# Side-chain changes in a minibinder for an archaeal methyltransferase

The target is a class I SAM-dependent methyltransferase from Archaea.

Target sequence: MGHYYSEEPSTPLKTKTIEVCLRGQCFKFITASGVFSFGKLDRGTELLIESMVLNDNWRVLDLGCGYGAIGIVASRFVDYVVMTDVNRRAVAIAKKNLKINGVRNAEVRWGNLYGPVTGEKFDTIITNPPVHAGKDILREIVINAPQHLNDGGLLQLVVRTKQGANYIKALLEESFTEVRELAKGSGYRVYAGIA

Starting binder sequence: MPRRNNPGLSPGEQRALDRRHLRALRALLRQVERLYRAGAGATEEDRQFYLKQMRILRRAIAMVEAGSADDTYIEHLIAGVRRALRRHAQ

Here is the predicted structure of the unmutated complex.
């Protein structure tokens, strides 16, 4: 609960580097203790990355970027990526991962939810929201997404099938013109809402 | 550079799908334009609704014509515009 808003992790820094191949390209990611998915690529994030919709001239928001997997992979396929996280260690690690992967069309910003992108719009917002987030945070992510989307833009997110998928789907259907399931597997589902 | 997202299609199959998508998008655009002209602009909200649908459709048409469109996105967009029009008519 309060840990989502901690600016500094309480644990000593440990790092592990992983190498993964996603969407036909290979990446190296530094991962860190106190940042989501230490030492691995989360299976929900993998499903999201492999199924997310991207187009060449798009501006993309990776909301809650962690060590940067979603935004860094997206950067290969779009015009520009903004990556945000409330966790300062995540922001620092994501910046290192931009350099390691040679990414020049992305930036990382520190801040809570949509705060760091006030007044900006994107062609898609992509997020793996924290499973421990209260309903208020999940609701804020979904309900406030349309004001940060260009016409016809997408919110794309992954959720565990057993943990709130019906709630998130219903919330998407209230907030978006049309909702699609882009993928399912390994106990996860990927949804997209079009504004 | 983004790849077209239908790896099971031959180039000929992709071109046929593009033509099908363009037919659907262009038909929707004509429908929205007719509704806009027919006095669907009775309120500013109605006017802005139809203008939004036209912007969405014109951008999608341009994407398909340029060969840069993701097929899943175009299908989702077509479904979205159709649903929006049904809801607006209620």
């Amino acid at each position: 609960m309060g840990h989502y808003y901690s600016e500094e992790p309480s644990t000593p820094l440990k790092t592990k580097t992983i190498e993964v191949c996603l969407r036909g390209q290979c990446f190296k990611f530094i991962t860190a203790s106190g940042v989501f998915s230490f030492g691995k690529l989360d299976r929900g994030t993998e499903l999201l990355i492999e199924s997310m919709v991207l187009n060449d001239n798009w501006r993309v928001l990776d909301l809650g970027c962690g060590y940067g997997a979603i935004g860094i992979v997206a950067s290969r396929f779009v015009d520009y990526v903004v990556m945000t996280d409330v966790n300062r260690r995540a922001v620092a690690i994501a910046k290192k991962n931009l350099k390691i992967n040679g990414v020049r069309n992305a930036e990382v910003r520190w801040g809570n939810l949509y705060g760091p992108v006030t007044g900006e719009k994107f062609d898609t917002i992509i997020t793996n929201p924290p499973v421990h987030a209260g309903k208020d945070i999940l609701r804020e992510i979904v309900i406030n997404a349309p004001q940060h989307l260009n016409d016809g833009g997408l919110l794309q997110l992954v959720v565990r099938t057993k943990q709130g998928a019906n709630y998130i789907k219903a919330l998407l259907e209230e907030s978006f013109t049309e909702v699609r399931e882009l993928a399912k597997g390994s106990g996860y589902r990927v949804y997209a809402g079009i504004a | 550079m983004p790849r077209r997202n239908n790896p099971g299609l031959s180039p000929g199959e992709q071109r046929a799908l593009d033509r099908r998508h363009l037919r659907a998008l262009r038909a929707l655009l004509r429908q929205v334009e007719r509704l806009y002209r027919a006095g669907a602009g009775a309120t500013e909200e109605d006017r802005q609704f139809y203008l939004k649908q036209m912007r969405i459709l014109r951008r999608a048409i341009a994407m398909v014509e340029a060969g840069s469109a993701d097929d899943t996105y175009i299908e989702h967009l077509i479904a979205g515009v159709r649903r929006a029009l049904r809801r607006h008519a209620q």

All structures and outcomes described here are computed predictions that no measurement has verified.

## Trial 1: Y73M

In the prediction, Y73M appears to compromise binding severely. Tyr73, on the binder's third helix, rests against the target's Val53, Trp58, Gly152 and Leu154 and hydrogen-bonds to the Gly152 backbone. With methionine there, the binder cannot be placed reliably. Methionine is hydrophobic but has neither the ring nor the hydroxyl, and this trial cannot separate the two losses. The starting design remains the baseline, the design on which the next change is made.

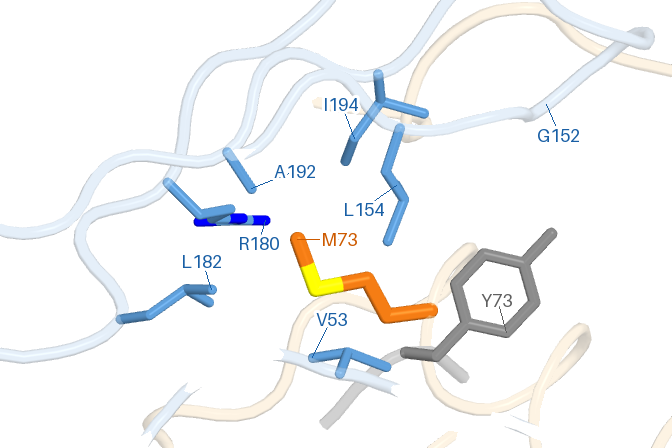
Y73M, with the old side chain in gray, the new one in orange and target residues, including Val53, Gly152 and Leu154, in blue. Dashes in these pictures mark polar contacts in a single prediction; the text follows the consensus of the predictions, so the two can differ.

## Trial 2: I56A

For I56A, the model predicts greatly impaired binding. Ile56, on the binder's second helix, lies against the target's Asp151 and Gly152, whereas the alanine variant finds no dependable fit. Glycine leaves its backbone accessible to a bulky neighbor, and alanine is probably too short to cover it. Ile56 stays.

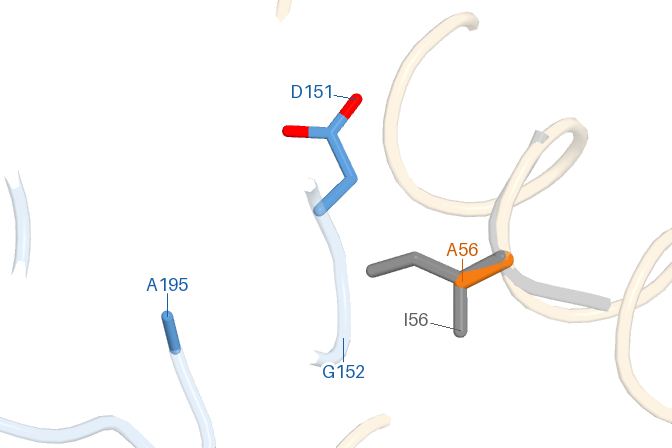
I56A laid onto the baseline pose, beside target residues Asp151, Gly152 and Ala195.

## Trial 3: R59H

Relative to the baseline, R59H sharply weakens the predicted association. The binder's Arg59, also on helix 2, hydrogen-bonds to the backbone of the target's Asp151. No convincing complex emerges with histidine, which is shorter and mostly uncharged and may fail to reach this acidic region. The baseline keeps arginine.

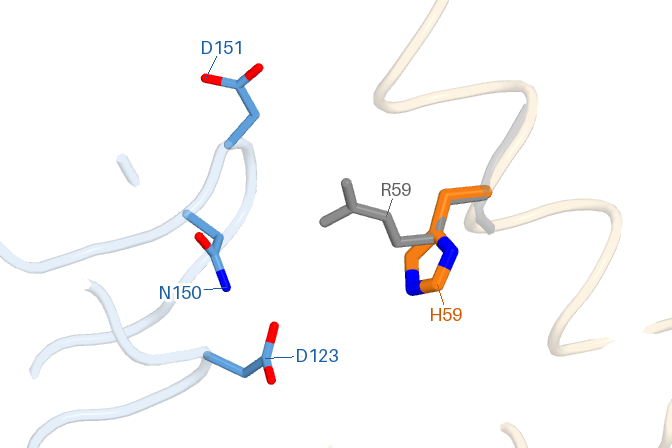
R59H laid onto the baseline pose, near target residues Asp123, Asn150 and Asp151.

## Trial 4: L77V

Once L77V is introduced, the design is predicted to bind more tightly. Leucine and valine at this helix 3 position both touch the target's Ile194, while elsewhere the binder's Met63 gains a contact with the target's Trp58. The smaller hydrophobic side chain may let the helices settle more closely on the target. L77V joins the baseline.

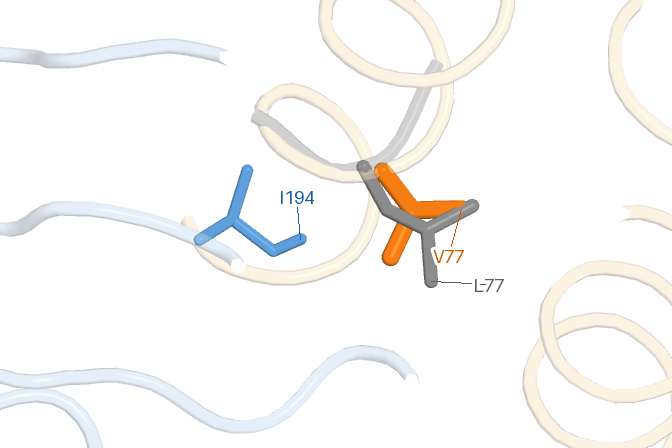
L77V beside the target's Ile194.

## Trial 5: H76S

For H76S, the computed verdict on binding is strongly unfavorable. His76, on binder helix 3, hydrogen-bonds to the backbone of the target's Glu178 and lies across Glu178, Arg180, Ala192, Gly193 and Ile194. Serine leaves the binder's placement uncertain. A small polar group probably covers too little of these target strands, and the change is dropped.

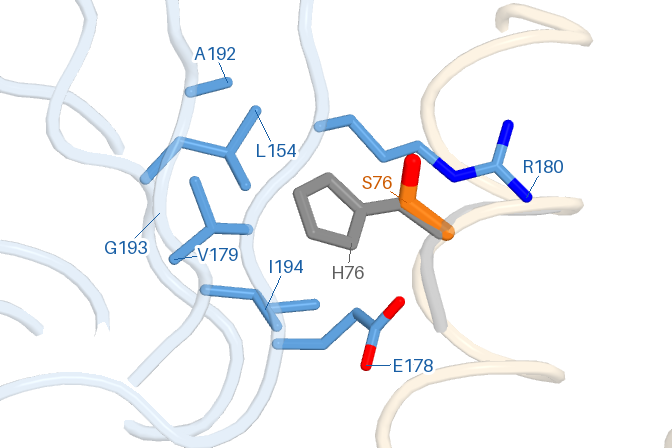
H76S laid onto the baseline pose, with target residues including Glu178, Arg180 and Ile194.

## Trial 6: E75P

As modelled, E75P appears to damage binding badly. The binder's Glu75 only grazes the target's Arg180, yet the proline variant has no reliable bound arrangement. The likelier cause is therefore the backbone: proline lacks the amide hydrogen that a helix needs and could distort helix 3 amid its interface residues. Glu75 is retained.

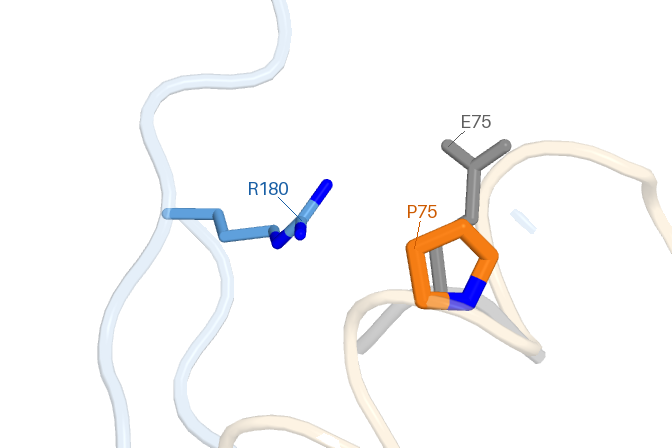
E75P laid onto the baseline pose, near the target's Arg180.

## Trial 7: I56K

The prediction for I56K is heavily impaired binding. The contact of the binder's Ile56 with the target's Asp151 and Gly152 gives way to an ill-defined complex. Although lysine could in principle pair with the aspartate, it fares poorly, as alanine does. Together they suggest that this spot needs compact nonpolar bulk, and isoleucine stays.

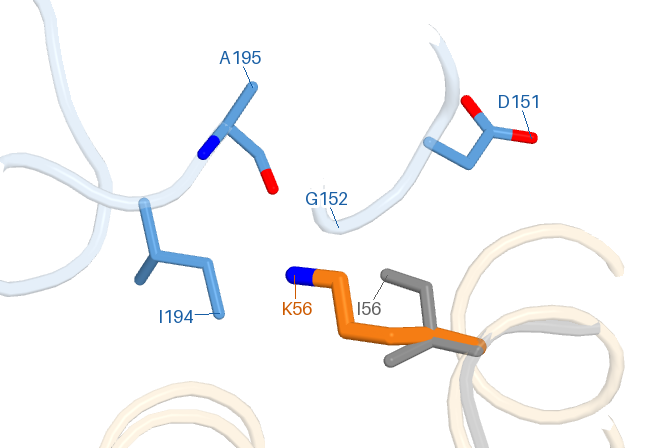
I56K laid onto the baseline pose, with target residues Asp151, Gly152, Ile194 and Ala195.

## Trial 8: R59K

Compared with the baseline, R59K leaves the predicted association about the same. In the current baseline, the binder's Arg59 forms a salt bridge with the target's Asp123; lysine instead hydrogen-bonds to the backbone of the target's Asp151. Set beside the histidine result, this suggests that a long, positive side chain matters more than its exact partner. The change is not carried forward.

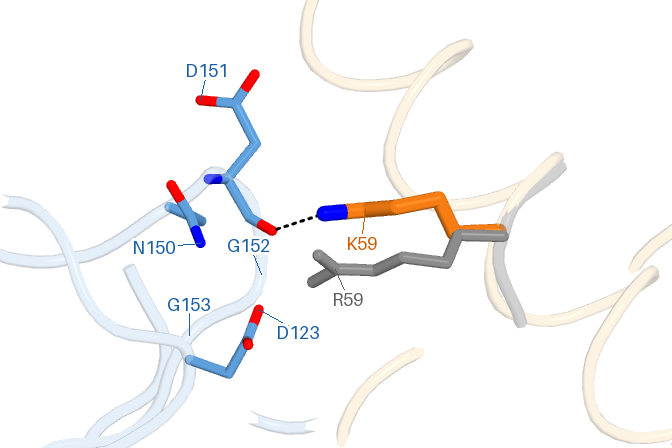
R59K among target residues including Asp123, Asn150 and Asp151.

## Trial 9: D70N

With D70N in place, the design is expected to be a tighter binder. This binder loop residue touches the target's Val53 in both forms. With asparagine, its backbone also hydrogen-bonds to the target's Asn55, a bond present in the starting design but missing from the baseline. Removing a negative charge may help the loop sit against the target. The baseline becomes D70N/L77V.

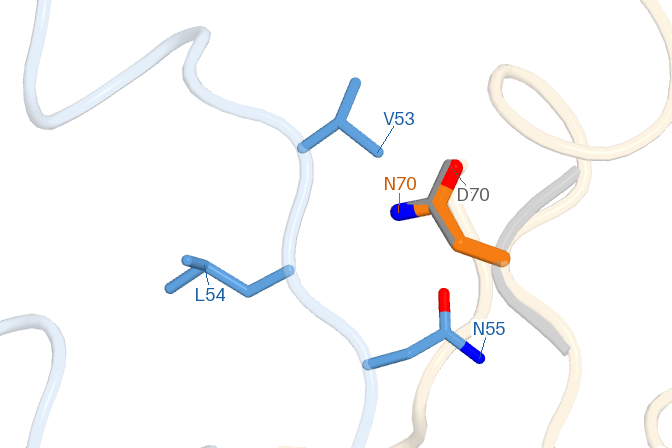
D70N beside target residues Val53, Leu54 and Asn55.

## Trial 10: D71N

Turning to D71N, the predicted effect on binding is neutral. Neither side chain at this helix 3 position keeps a steady hold on the target. The binder's His76 picks up a contact with the target's Leu154, without evident benefit. Removing a charge thus seems to help only in particular places, and Asp71 remains.

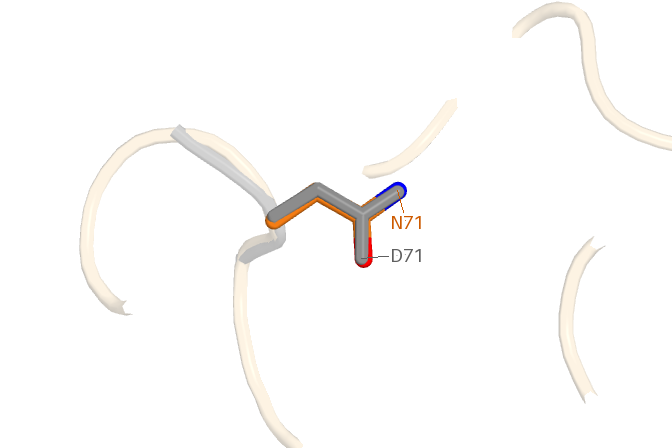
D71N, with no target residue close enough to be drawn.

## Trial 11: Y73F

By the calculation, Y73F appears to undermine binding drastically. Phenylalanine keeps the ring that meets the target's Val53, Trp58, Gly152 and Leu154, but the variant has no trustworthy placement. Only the hydroxyl is removed, which points to its hydrogen bond with the Gly152 backbone as an anchor. Methionine cannot make that bond either. Tyr73 is kept.

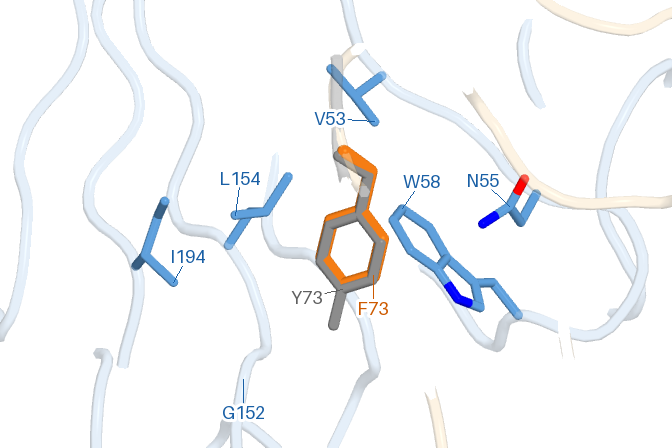
Y73F among target residues including Val53, Trp58, Gly152 and Leu154.

## Trial 12: V77T

The model gives V77T much poorer binding. The binder's Val77 touches the target's Ile194, whereas threonine hydrogen-bonds to the target's Asn55, with the binder docked differently. The two side chains are similar in shape, so the cost probably comes from putting a hydroxyl in a nonpolar contact. A new hydrogen bond need not signal a better interface. Valine stays.

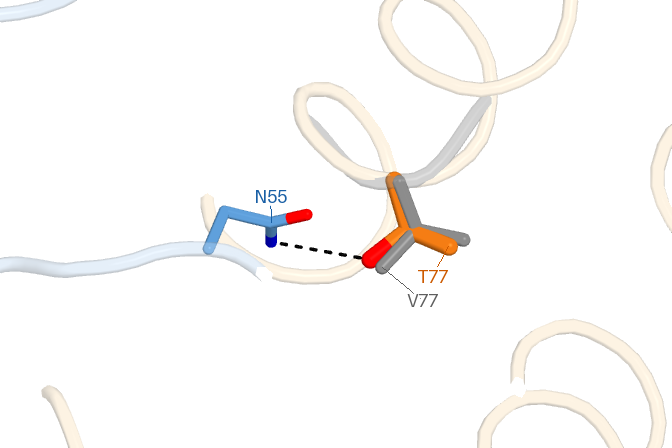
V77T near the target's Asn55, with the baseline binder laid onto the new pose.

## Trial 13: H76I

Against the baseline, H76I strengthens the predicted association. Isoleucine keeps histidine's contacts with the target's Arg180 and Ile194 but gives up those with Glu178, Ala192 and Gly193, hydrogen bond included. The contacts alone do not explain the gain. Given the serine result, bulk seems necessary, and a nonpolar side chain may better suit Ile194 and the aliphatic stem of Arg180. H76I enters the baseline.

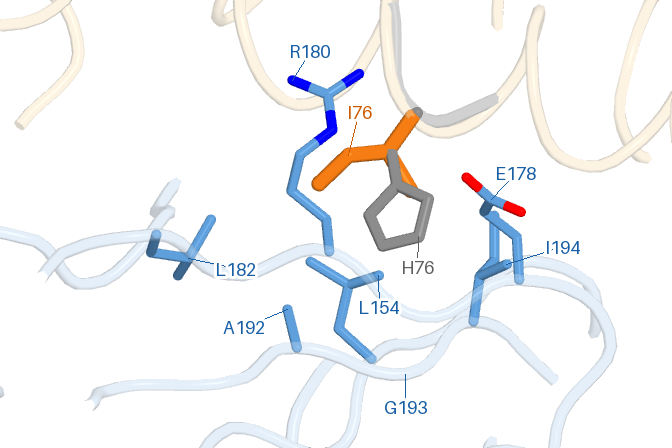
H76I with target residues including Glu178, Arg180 and Ile194.

## Trial 14: T72I

After T72I, the design is predicted to bind neither more tightly nor more weakly. Threonine and isoleucine at this helix 3 position both lean on the target's Val53. Either branched side chain seems sufficient, and the baseline keeps Thr72.

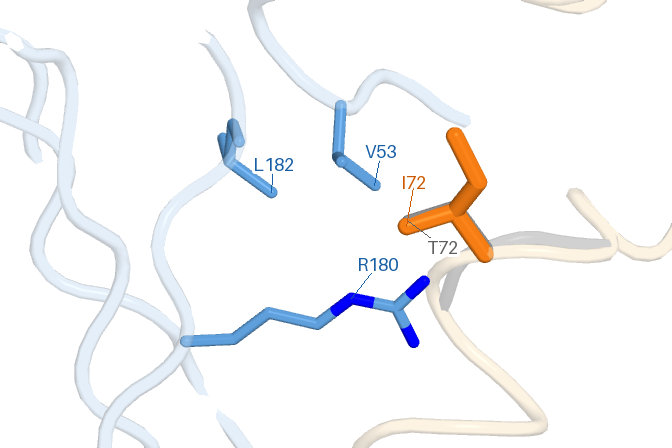
T72I near target residues Val53, Arg180 and Leu182.

## Trial 15: R4K

For R4K, the computed verdict is neutral. Position 4 lies in a loop near the binder's amino terminus, where neither residue makes lasting contact with the target. The change also preserves the positive charge, so there is probably little to disturb. Arg4 stays.

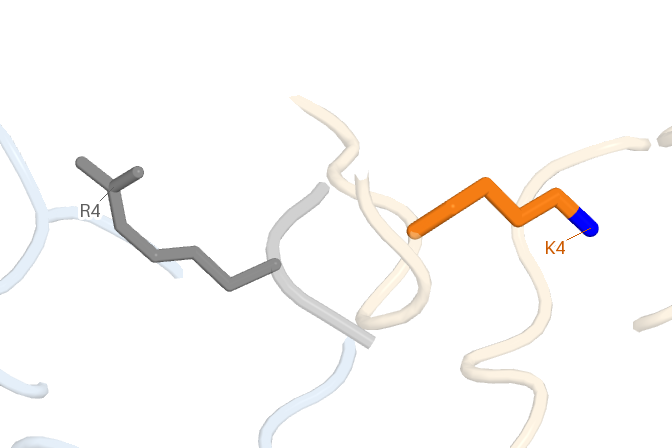
R4K, with the baseline binder laid onto the new pose and no target residue close enough to be drawn.

## The final design: D70N/H76I/L77V

The best design overall carries D70N/H76I/L77V. It is predicted to bind far better than the starting design, and its interface is modelled with confidence.

Final binder sequence: MPRRNNPGLSPGEQRALDRRHLRALRALLRQVERLYRAGAGATEEDRQFYLKQMRILRRAIAMVEAGSANDTYIEIVIAGVRRALRRHAQ

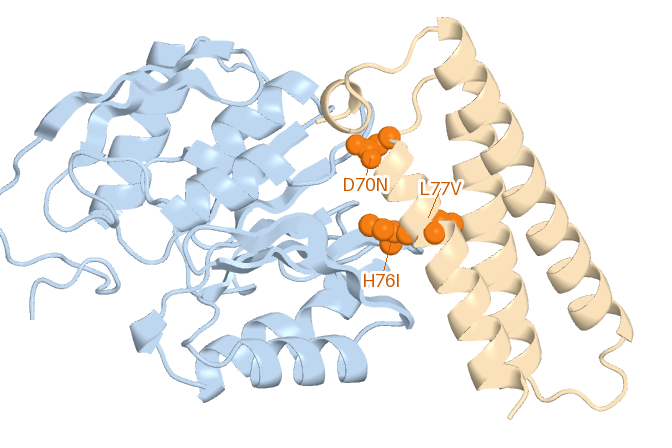
The whole final complex, with the target in pale blue, the binder in pale orange and the side chains of D70N/H76I/L77V as orange spheres.

## What this target wants from a binder

The predictions favor an interface carried by binder helices 2 and 3 and the loop between them. On helix 3, they favor tyrosine at 73, with its ring against the target's Trp58 and Leu154 and its hydroxyl available to the Gly152 backbone. Position 76 does best with isoleucine, lying on the target's Arg180 and Ile194. Position 77 does best with small, nonpolar valine, although it is not among the final design's direct contacts.

On helix 2, the predictions favor isoleucine at 56, against the target's Asp151 and Gly152, and arginine or lysine at 59. In the loop, they prefer asparagine to aspartate at 70, beside the target's Val53, Leu54 and Asn55. The binder's Arg55, Glu75 and Arg83 form modelled salt bridges with the target's Asp151, Arg180 and Glu178, respectively, though no trial isolates their value.

Binder positions 4, 71 and 72 tolerate the changes tried. The predictions argue against losing the hydroxyl at 73, shrinking 56 or 76, placing lysine at 56, histidine at 59 or threonine at 77, and putting proline in the middle of helix 3's binding stretch.